Designing a nanobody against a KH domain-containing protein

The target is a KH domain-containing protein from a Granulicella species: MEHSKDIADAITTLIKLMVDHPEGVRVECVPITDGSSLRISVDAADIGKVIGKQGRTARSLRILVTAMGMASKQRISLDIQE

The starting nanobody, numbered sequentially, is the first template: QVQLQESGGGVVGPGGSLRLACAFSGRGFKFIIVAWFRQTPGEERDFVAAILLRGGGSSYGDFVEGRFTITRDNAKNTVNLQMNFLKPEDTADYYCAAPVKPKNSGLDPYWGQGTQVTVSS

Predicted complex (target, then binder):
């Protein structure tokens, strides 16, 4: 199954593709019970592209990250920093 | 040796449907996510959808609002985008991309050539 670093790298690259300032994307991997929390920050001008209206895009990204963790038998959550 | 090729674009009327396909290959490369983006000339790139190639996860851009469905066929190394209820503002070049682990300078993804979708008004 995917290593947690591979998951973090894949999500980071996806977010960099979504935004106008990919150089401002930062990812921290913070341990939690039975897994990791991926803390992601982006340039202030890009936060709307990652969050989406009513948080719709962010919610779907969190579902994606959770599913990646489940496939690797890990608990992985996404925490988008504002 | 990473290759991505889109197909299925075309011209439809408002409210119509199209099904895009992204065929991907790359011996010795690990594909984790395949994504669709779209772009109109002179405008910013929009995120459309992404899918995990293992497991059951997918994600959609804000504007999709339930109209598009991304699916995969791992036996054929393809990812499909079913687009329903198309609007004139969906007119764009649609690109698939696969973020692959950096081999040169970090985070360069691989992109297809694009397939044009035109929703005539």
């Amino acid at each position: 199954m995917e290593h947690s670093k591979d998951i973090a790298d894949a999500i980071t690259t996806l977010i960099k593709l979504m935004v106008d300032h990919p150089e401002g994307v930062r990812v921290e991997c913070v341990p939690i019970t039975d897994g990791s929390s991926l803390r992601i920050s982006v340039d202030a001008a890009d936060i709307g592209k990652v969050i989406g209206k009513q948080g719709r895009t962010a919610r779907s990204l969190r579902i994606l990250v959770t599913a990646m963790g489940m496939a690797s038998k890990q608990r992985i959550s996404l925490d988008i920093q504002e | 040796q990473v290759q991505l090729q889109e197909s299925g674009g075309g011209v439809v009327g408002p409210g119509g449907s199209l099904r895009l396909a992204c065929a991907f290959s790359g011996r010795g490369f690990k594909f984790i996510i395949v994504a669709w983006f779209r772009q109109t000339p002179g405008e910013e790139r929009d995120f459309v959808a992404a899918i995990l190639l293992r497991g059951g996860g997918s994600s959609y851009g804000d504007f999709v609002e339930g109209r598009f469905t991304i699916t995969r066929d791992n036996a054929k190394n393809t990812v499909n985008l079913q687009m329903n209820f198309l609007k004139p503002e969906d007119t764009a070049d649609y690109y698939c991309a696969a973020p692959v682990k950096p081999k040169n300078s970090g985070l360069d993804p691989y992109w297809g050539q694009g397939t044009q979708v035109t929703v005539s008004s």

All structures and outcomes here are computed predictions, with nothing measured in a lab.

1. Problem: Binder K30 in CDR1 grazes target E2, and P109 in CDR3 rests on target L17. Should K30R+P109L go into affinity maturation? Solution: No; predicted binding falls sharply. The variant has no reliable pose, so its contacts are unknown. Losing proline's rigidity may unsettle CDR3, but either mutation could be responsible.

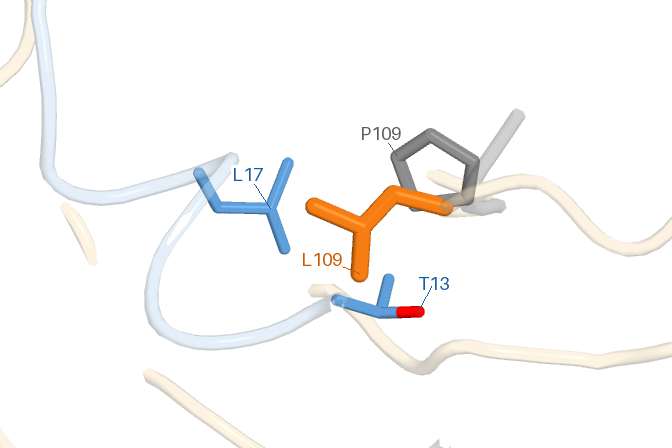
P109L near target T13 and L17, overlaid on the template's pose, with the old side chain gray, the new one orange and target residues blue. Here and below, any dashes link polar atoms that lie close in one sampled model; some don't hold up in repeat predictions, and the text doesn't count them.

2. Problem: Binder A35 in CDR1 lightly touches target L14, and R54 in CDR2 brushes target E2 and A71. Does binding survive A35S+R54F? Solution: Yes, it is predicted to stay about the same, and the template stands. S35 skims target L14 and L17, F54 finds no lasting partner, and binder L107 picks up target D9. Both positions probably contribute little at this stage.

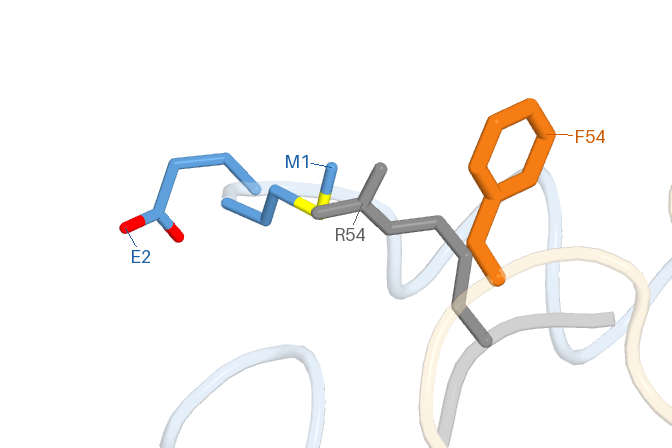
R54F with target M1 and E2.

3. Problem: In the binder's CDR2, A50 sits against target L14 and S58 grazes target L64. Would A50M+S58M disrupt binding? Solution: Yes, modelled binding weakens, and the template stays. No dependable pose emerges. Methionine suits hydrophobic surfaces, but these two may need more room than is available.

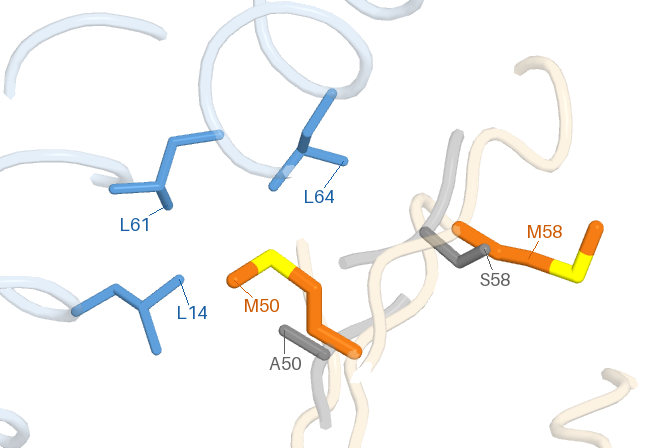
A50M+S58M with target L14, L61 and L64.

4. Problem: In the binder's CDR1, I32 contacts target D6 and A10, and I33 contacts target A10 and M68. CDR2's S59 hydrogen-bonds to target S60 and packs against it and L64. Does I32L+I33T+S59T give the target a stronger partner? Solution: No, a weaker one by prediction, so it is dropped. L32 and T33 hold no stable contacts, and T59 keeps only target L64. Even conservative mutations can cost packing and a hydrogen bond, though the blame cannot be divided here.

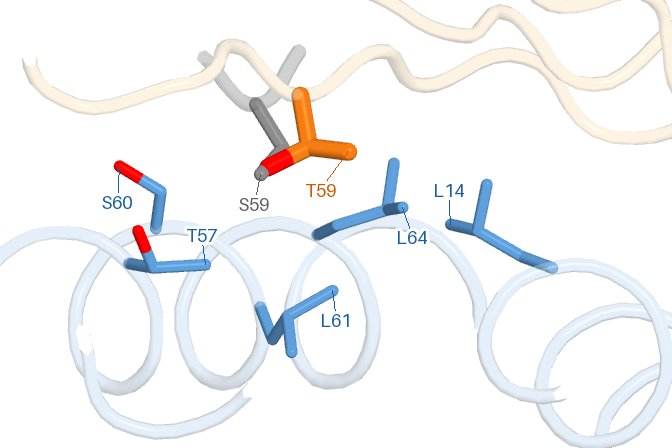
S59T with target L14, T57, S60, L61 and L64.

5. Problem: Binder L52 in CDR2 lies against target L64, A67 and M68, while D108 in CDR3 has no regular partner. Does L52S+D108S hurt binding? Solution: No, predicted binding improves greatly, and this becomes the template. S52 keeps only target M68, and S108 stays unengaged, so the contacts do not explain the gain. A smaller residue may seat CDR2 better, or removing a negative charge may help near the target's acidic residues.

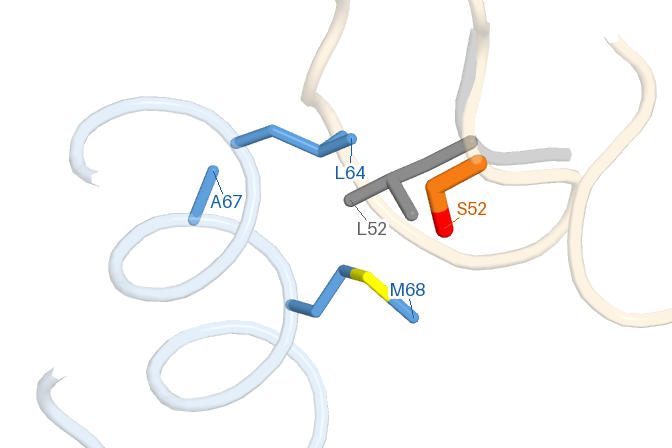
L52S with target L64, A67 and M68.

6. Problem: Binder A50 rests on target L14, and R54 just reaches target A71. Should A50I+R54Y be carried forward? Solution: No; it seems to undermine predicted binding badly. I50 adds target L64 and Y54 brushes target H3 and A71, but binder E65 loses a salt bridge to target R56. As with methionine, extra bulk at 50 may push the surfaces out of alignment.

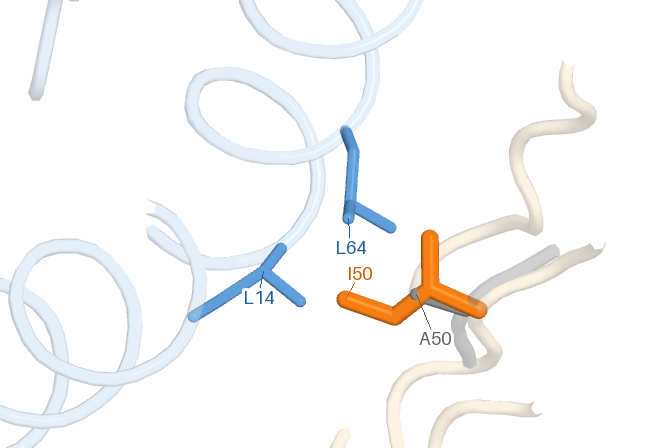
A50I with target L14 and L64.

7. Problem: Binder G55 in CDR2 grazes target A71, and V100 in CDR3 has no consistent contact. Does binding survive G55N+V100S? Solution: No, it weakens greatly in the model, and the template stays. N55 packs against target A67 and A71 and hydrogen-bonds to the A67 backbone, while S100 remains free. Binder R54 gains a hydrogen bond to target S72, but binder R45 loses its bond to the target L17 backbone. New contacts at one edge may come at the other's expense.

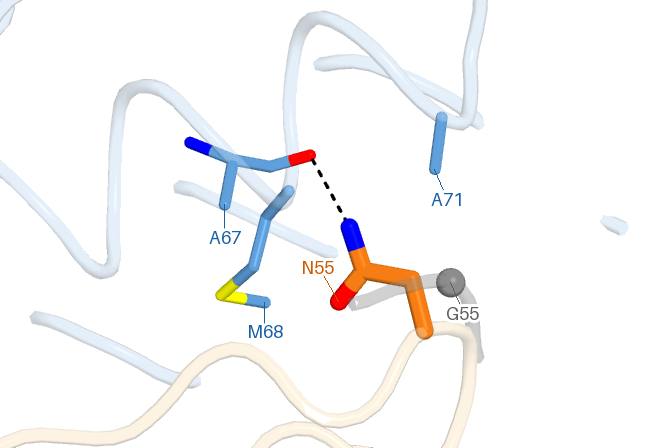
G55N with target A67, M68 and A71.

8. Problem: Binder K30 now forms a salt bridge with target D6, S52 touches target M68, and CDR3's P102 has no fixed partner. Would K30D+S52L+P102Y disrupt binding? Solution: Yes, severely according to the prediction, so it is discarded. D30 gives up the bridge and approaches the like-charged target E2. L52 regains target L64 and A67, Y102 stays unengaged, and binder R45 again loses its hydrogen bond. Charge repulsion and renewed bulk at 52 are both plausible causes.

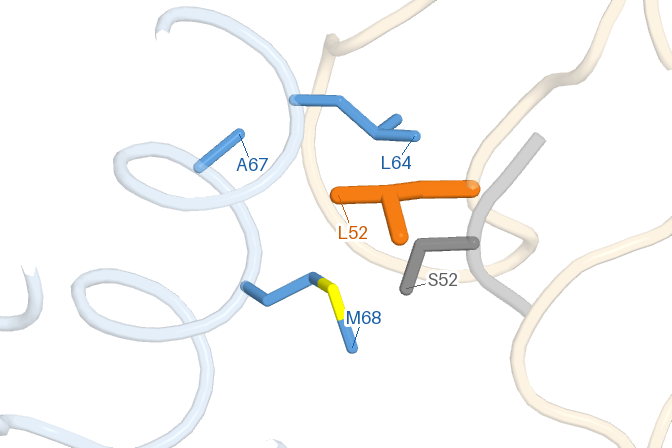
S52L with target L64, A67 and M68.

9. Problem: In the binder's CDR3, P99 sits on target T13, and P102 makes no lasting contact. Does P99I+P102R make a stronger partner? Solution: Yes, it is predicted to be stronger and becomes the template. I99 spans target A10, T13 and L14, while R102 has no steady partner. Binder S52 gains target L64 and Y60 gains a backbone hydrogen bond to target T57, although K30's salt bridge and I32's packing lapse. Isoleucine's broader cover of this largely nonpolar helix face is a likely, but unisolated, contributor.

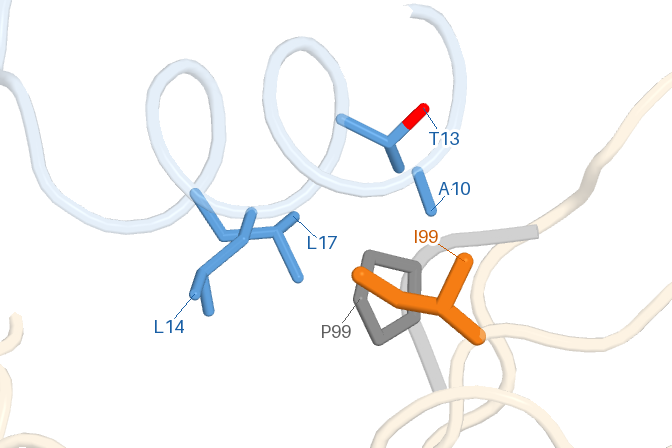
P99I with target A10, T13, L14 and L17.

10. Problem: In the binder's CDR2, G55 skims target A67 and A71, and G57 skims target L64 and A67; V100 remains unengaged. Does G55S+G57A+V100P hurt binding? Solution: No, it helps in the model, and this is the new template. A57 packs against target L64, S55 touches the target only lightly, and P100 has no stable contact. Binder I32 recovers target D6 and A10, and R45 its hydrogen bond, while the gains at S52 and Y60 fade. Replacing glycines and adding proline may stiffen the loops without crowding the interface.

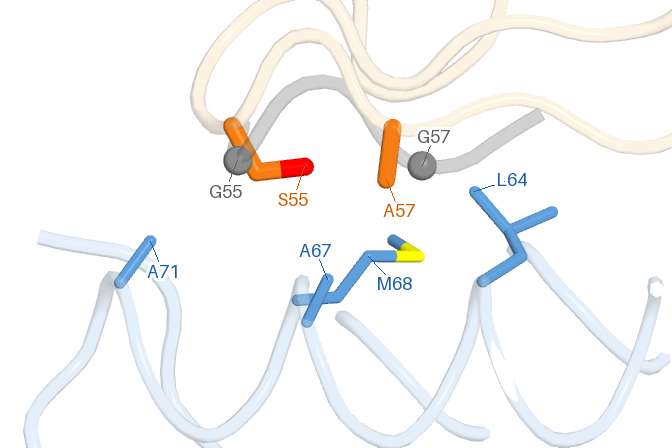
G55S+G57A with target L64, A67, M68 and A71.

11. Problem: Binder S52 touches target M68, and A57 touches target L64. R54 now packs against target E2 and A71 and hydrogen-bonds to the A71 backbone. Should S52N+R54K+A57N be taken into maturation? Solution: No; expected binding drops steeply. N52 keeps target M68, K54 holds target A71 but loses E2, and N57 moves from target L64 to A67. Asparagine may be a poor substitute for a methyl group against leucine.

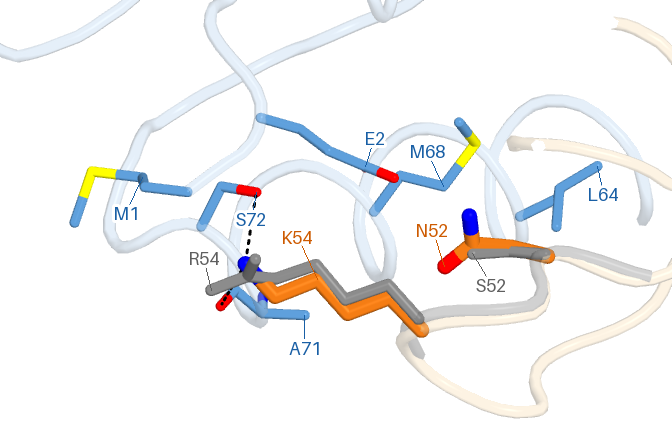
R54K+S52N with target M1, E2, L64, M68, A71 and S72.

12. Problem: Binder I33 contacts target A10 and M68, R54 holds target E2 and A71, and I99 covers target A10, T13 and L14. Does binding survive I33M+R54V+I99N? Solution: No, the computed loss is large, and the template stays. M33 shifts to target L14, L64 and M68, and V54 disengages. N99 keeps target T13 and hydrogen-bonds to the A10 backbone but leaves L14. Binder S59 also loses its hydrogen bond. One new polar contact probably cannot repay these losses.

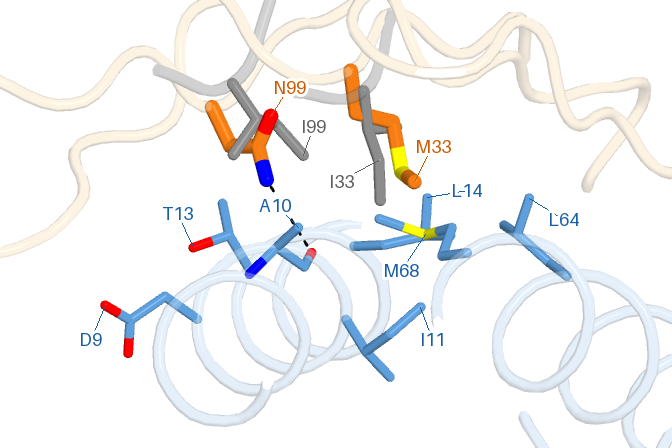
I33M+I99N with target D9, A10, I11, T13, L14, L64 and M68.

13. Problem: Binder I32 lies against target E2, D6 and A10, R54 against target E2 and A71, and A57 against target L64. Would I32L+R54Q+A57R disrupt binding? Solution: Yes, predicted binding suffers greatly, so the template is kept. L32 and Q54 both lose target E2, and R57 trades target L64 for A67. Binder S59 also leaves target L64. As with asparagine, a larger polar residue at 57 seems to fit poorly.

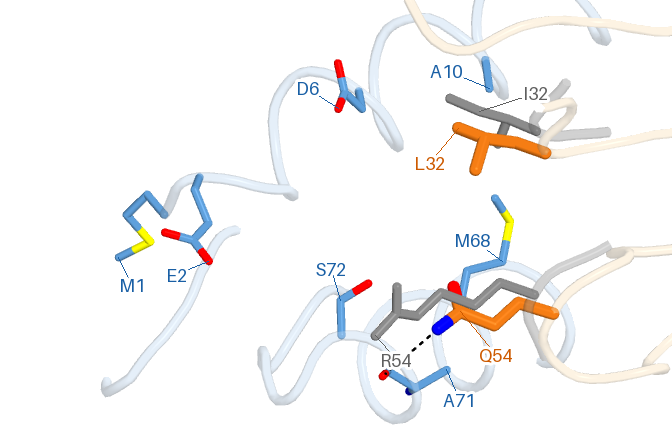
I32L+R54Q with target M1, E2, D6, A10, M68, A71 and S72.

14. Problem: Binder I32 contacts target E2, D6 and A10, while S55 brushes target A67, M68 and A71. Does I32H+S55Y give a stronger partner? Solution: No, a far weaker one in the model, and it is set aside. H32 hydrogen-bonds to target D6 and reaches M68 but leaves E2; Y55 packs against target M68 and A71. Binder K101 loses its salt bridge to target D6, which may outweigh the added contacts.

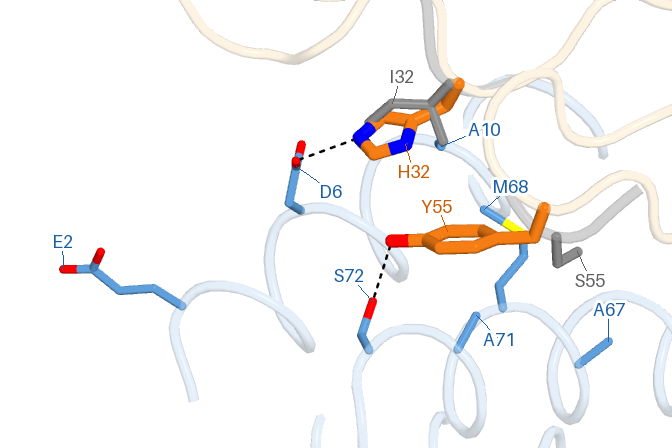
I32H+S55Y with target E2, D6, A10, A67, M68, A71 and S72.

15. Problem: Binder S52 touches target M68, R54 holds target E2 and A71, and R102 now rests on target D9. Does S52E+R54E+R102H hurt binding? Solution: Yes, it is predicted to, so the template stays. E52 keeps target M68, E54 disengages, H102 only grazes target D6 and D9, and binder K101's salt bridge breaks. A more negative binder probably suits this acidic stretch less well.

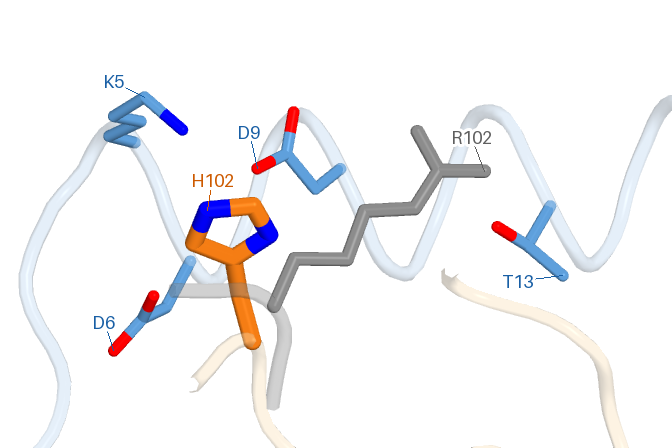
R102H with target K5, D6, D9 and T13.

16. Problem: Binder I32 contacts target E2, D6 and A10, and S58 skims target S60 and L64. Should I32F+S58H go forward? Solution: No; it seems to undermine modelled binding heavily. F32 holds no stable contact, H58 remains peripheral, and binder K101 loses target D6. A ring at 32, as with histidine, may disturb that neighboring salt bridge.

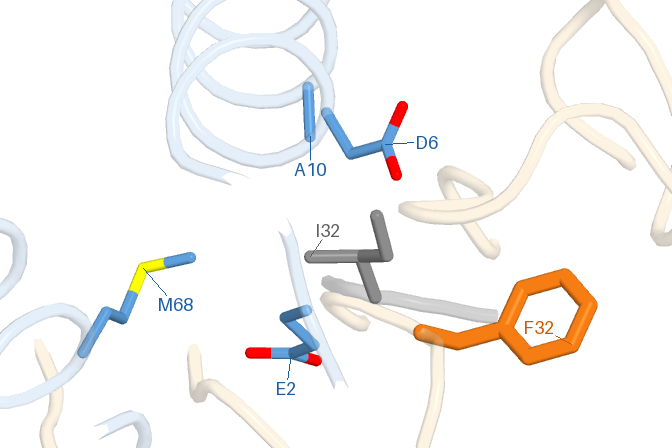
I32F with target E2, D6, A10 and M68.

The best design is variant 10, carrying L52S+G55S+G57A+P99I+V100P+P102R+D108S. It has a confidently modelled interface and is predicted to bind far better than the start: QVQLQESGGGVVGPGGSLRLACAFSGRGFKFIIVAWFRQTPGEERDFVAAISLRSGASSYGDFVEGRFTITRDNAKNTVNLQMNFLKPEDTADYYCAAIPKRKNSGLSPYWGQGTQVTVSS

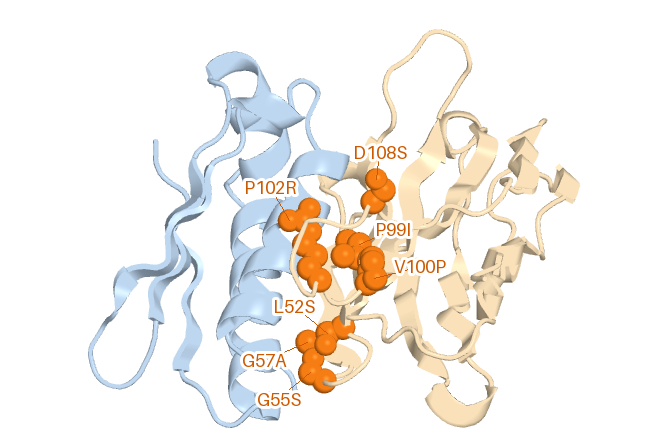
The final complex, with the target pale blue, the binder pale orange and side chains differing from the start as orange spheres.

The predictions favor hydrophobic cover of the target's helices: binder I32, I33 and I99 around target A10, and binder F37, F47, P109 and W111 over target L17 and M18. They favor small binder residues at 50, 52, 55 and 57, facing target L14 and the L64 to A71 stretch, and the positively charged binder R54, K101 and R102, beside target E2, D6 and D9. Hydrogen bonds from binder R45, S59, Y60 and D62 complete the interface.

They disfavor bulk at those small positions, replacing binder I32, and adding negative charge near the target's acidic end. Because every variant combines mutations, these preferences remain inferences.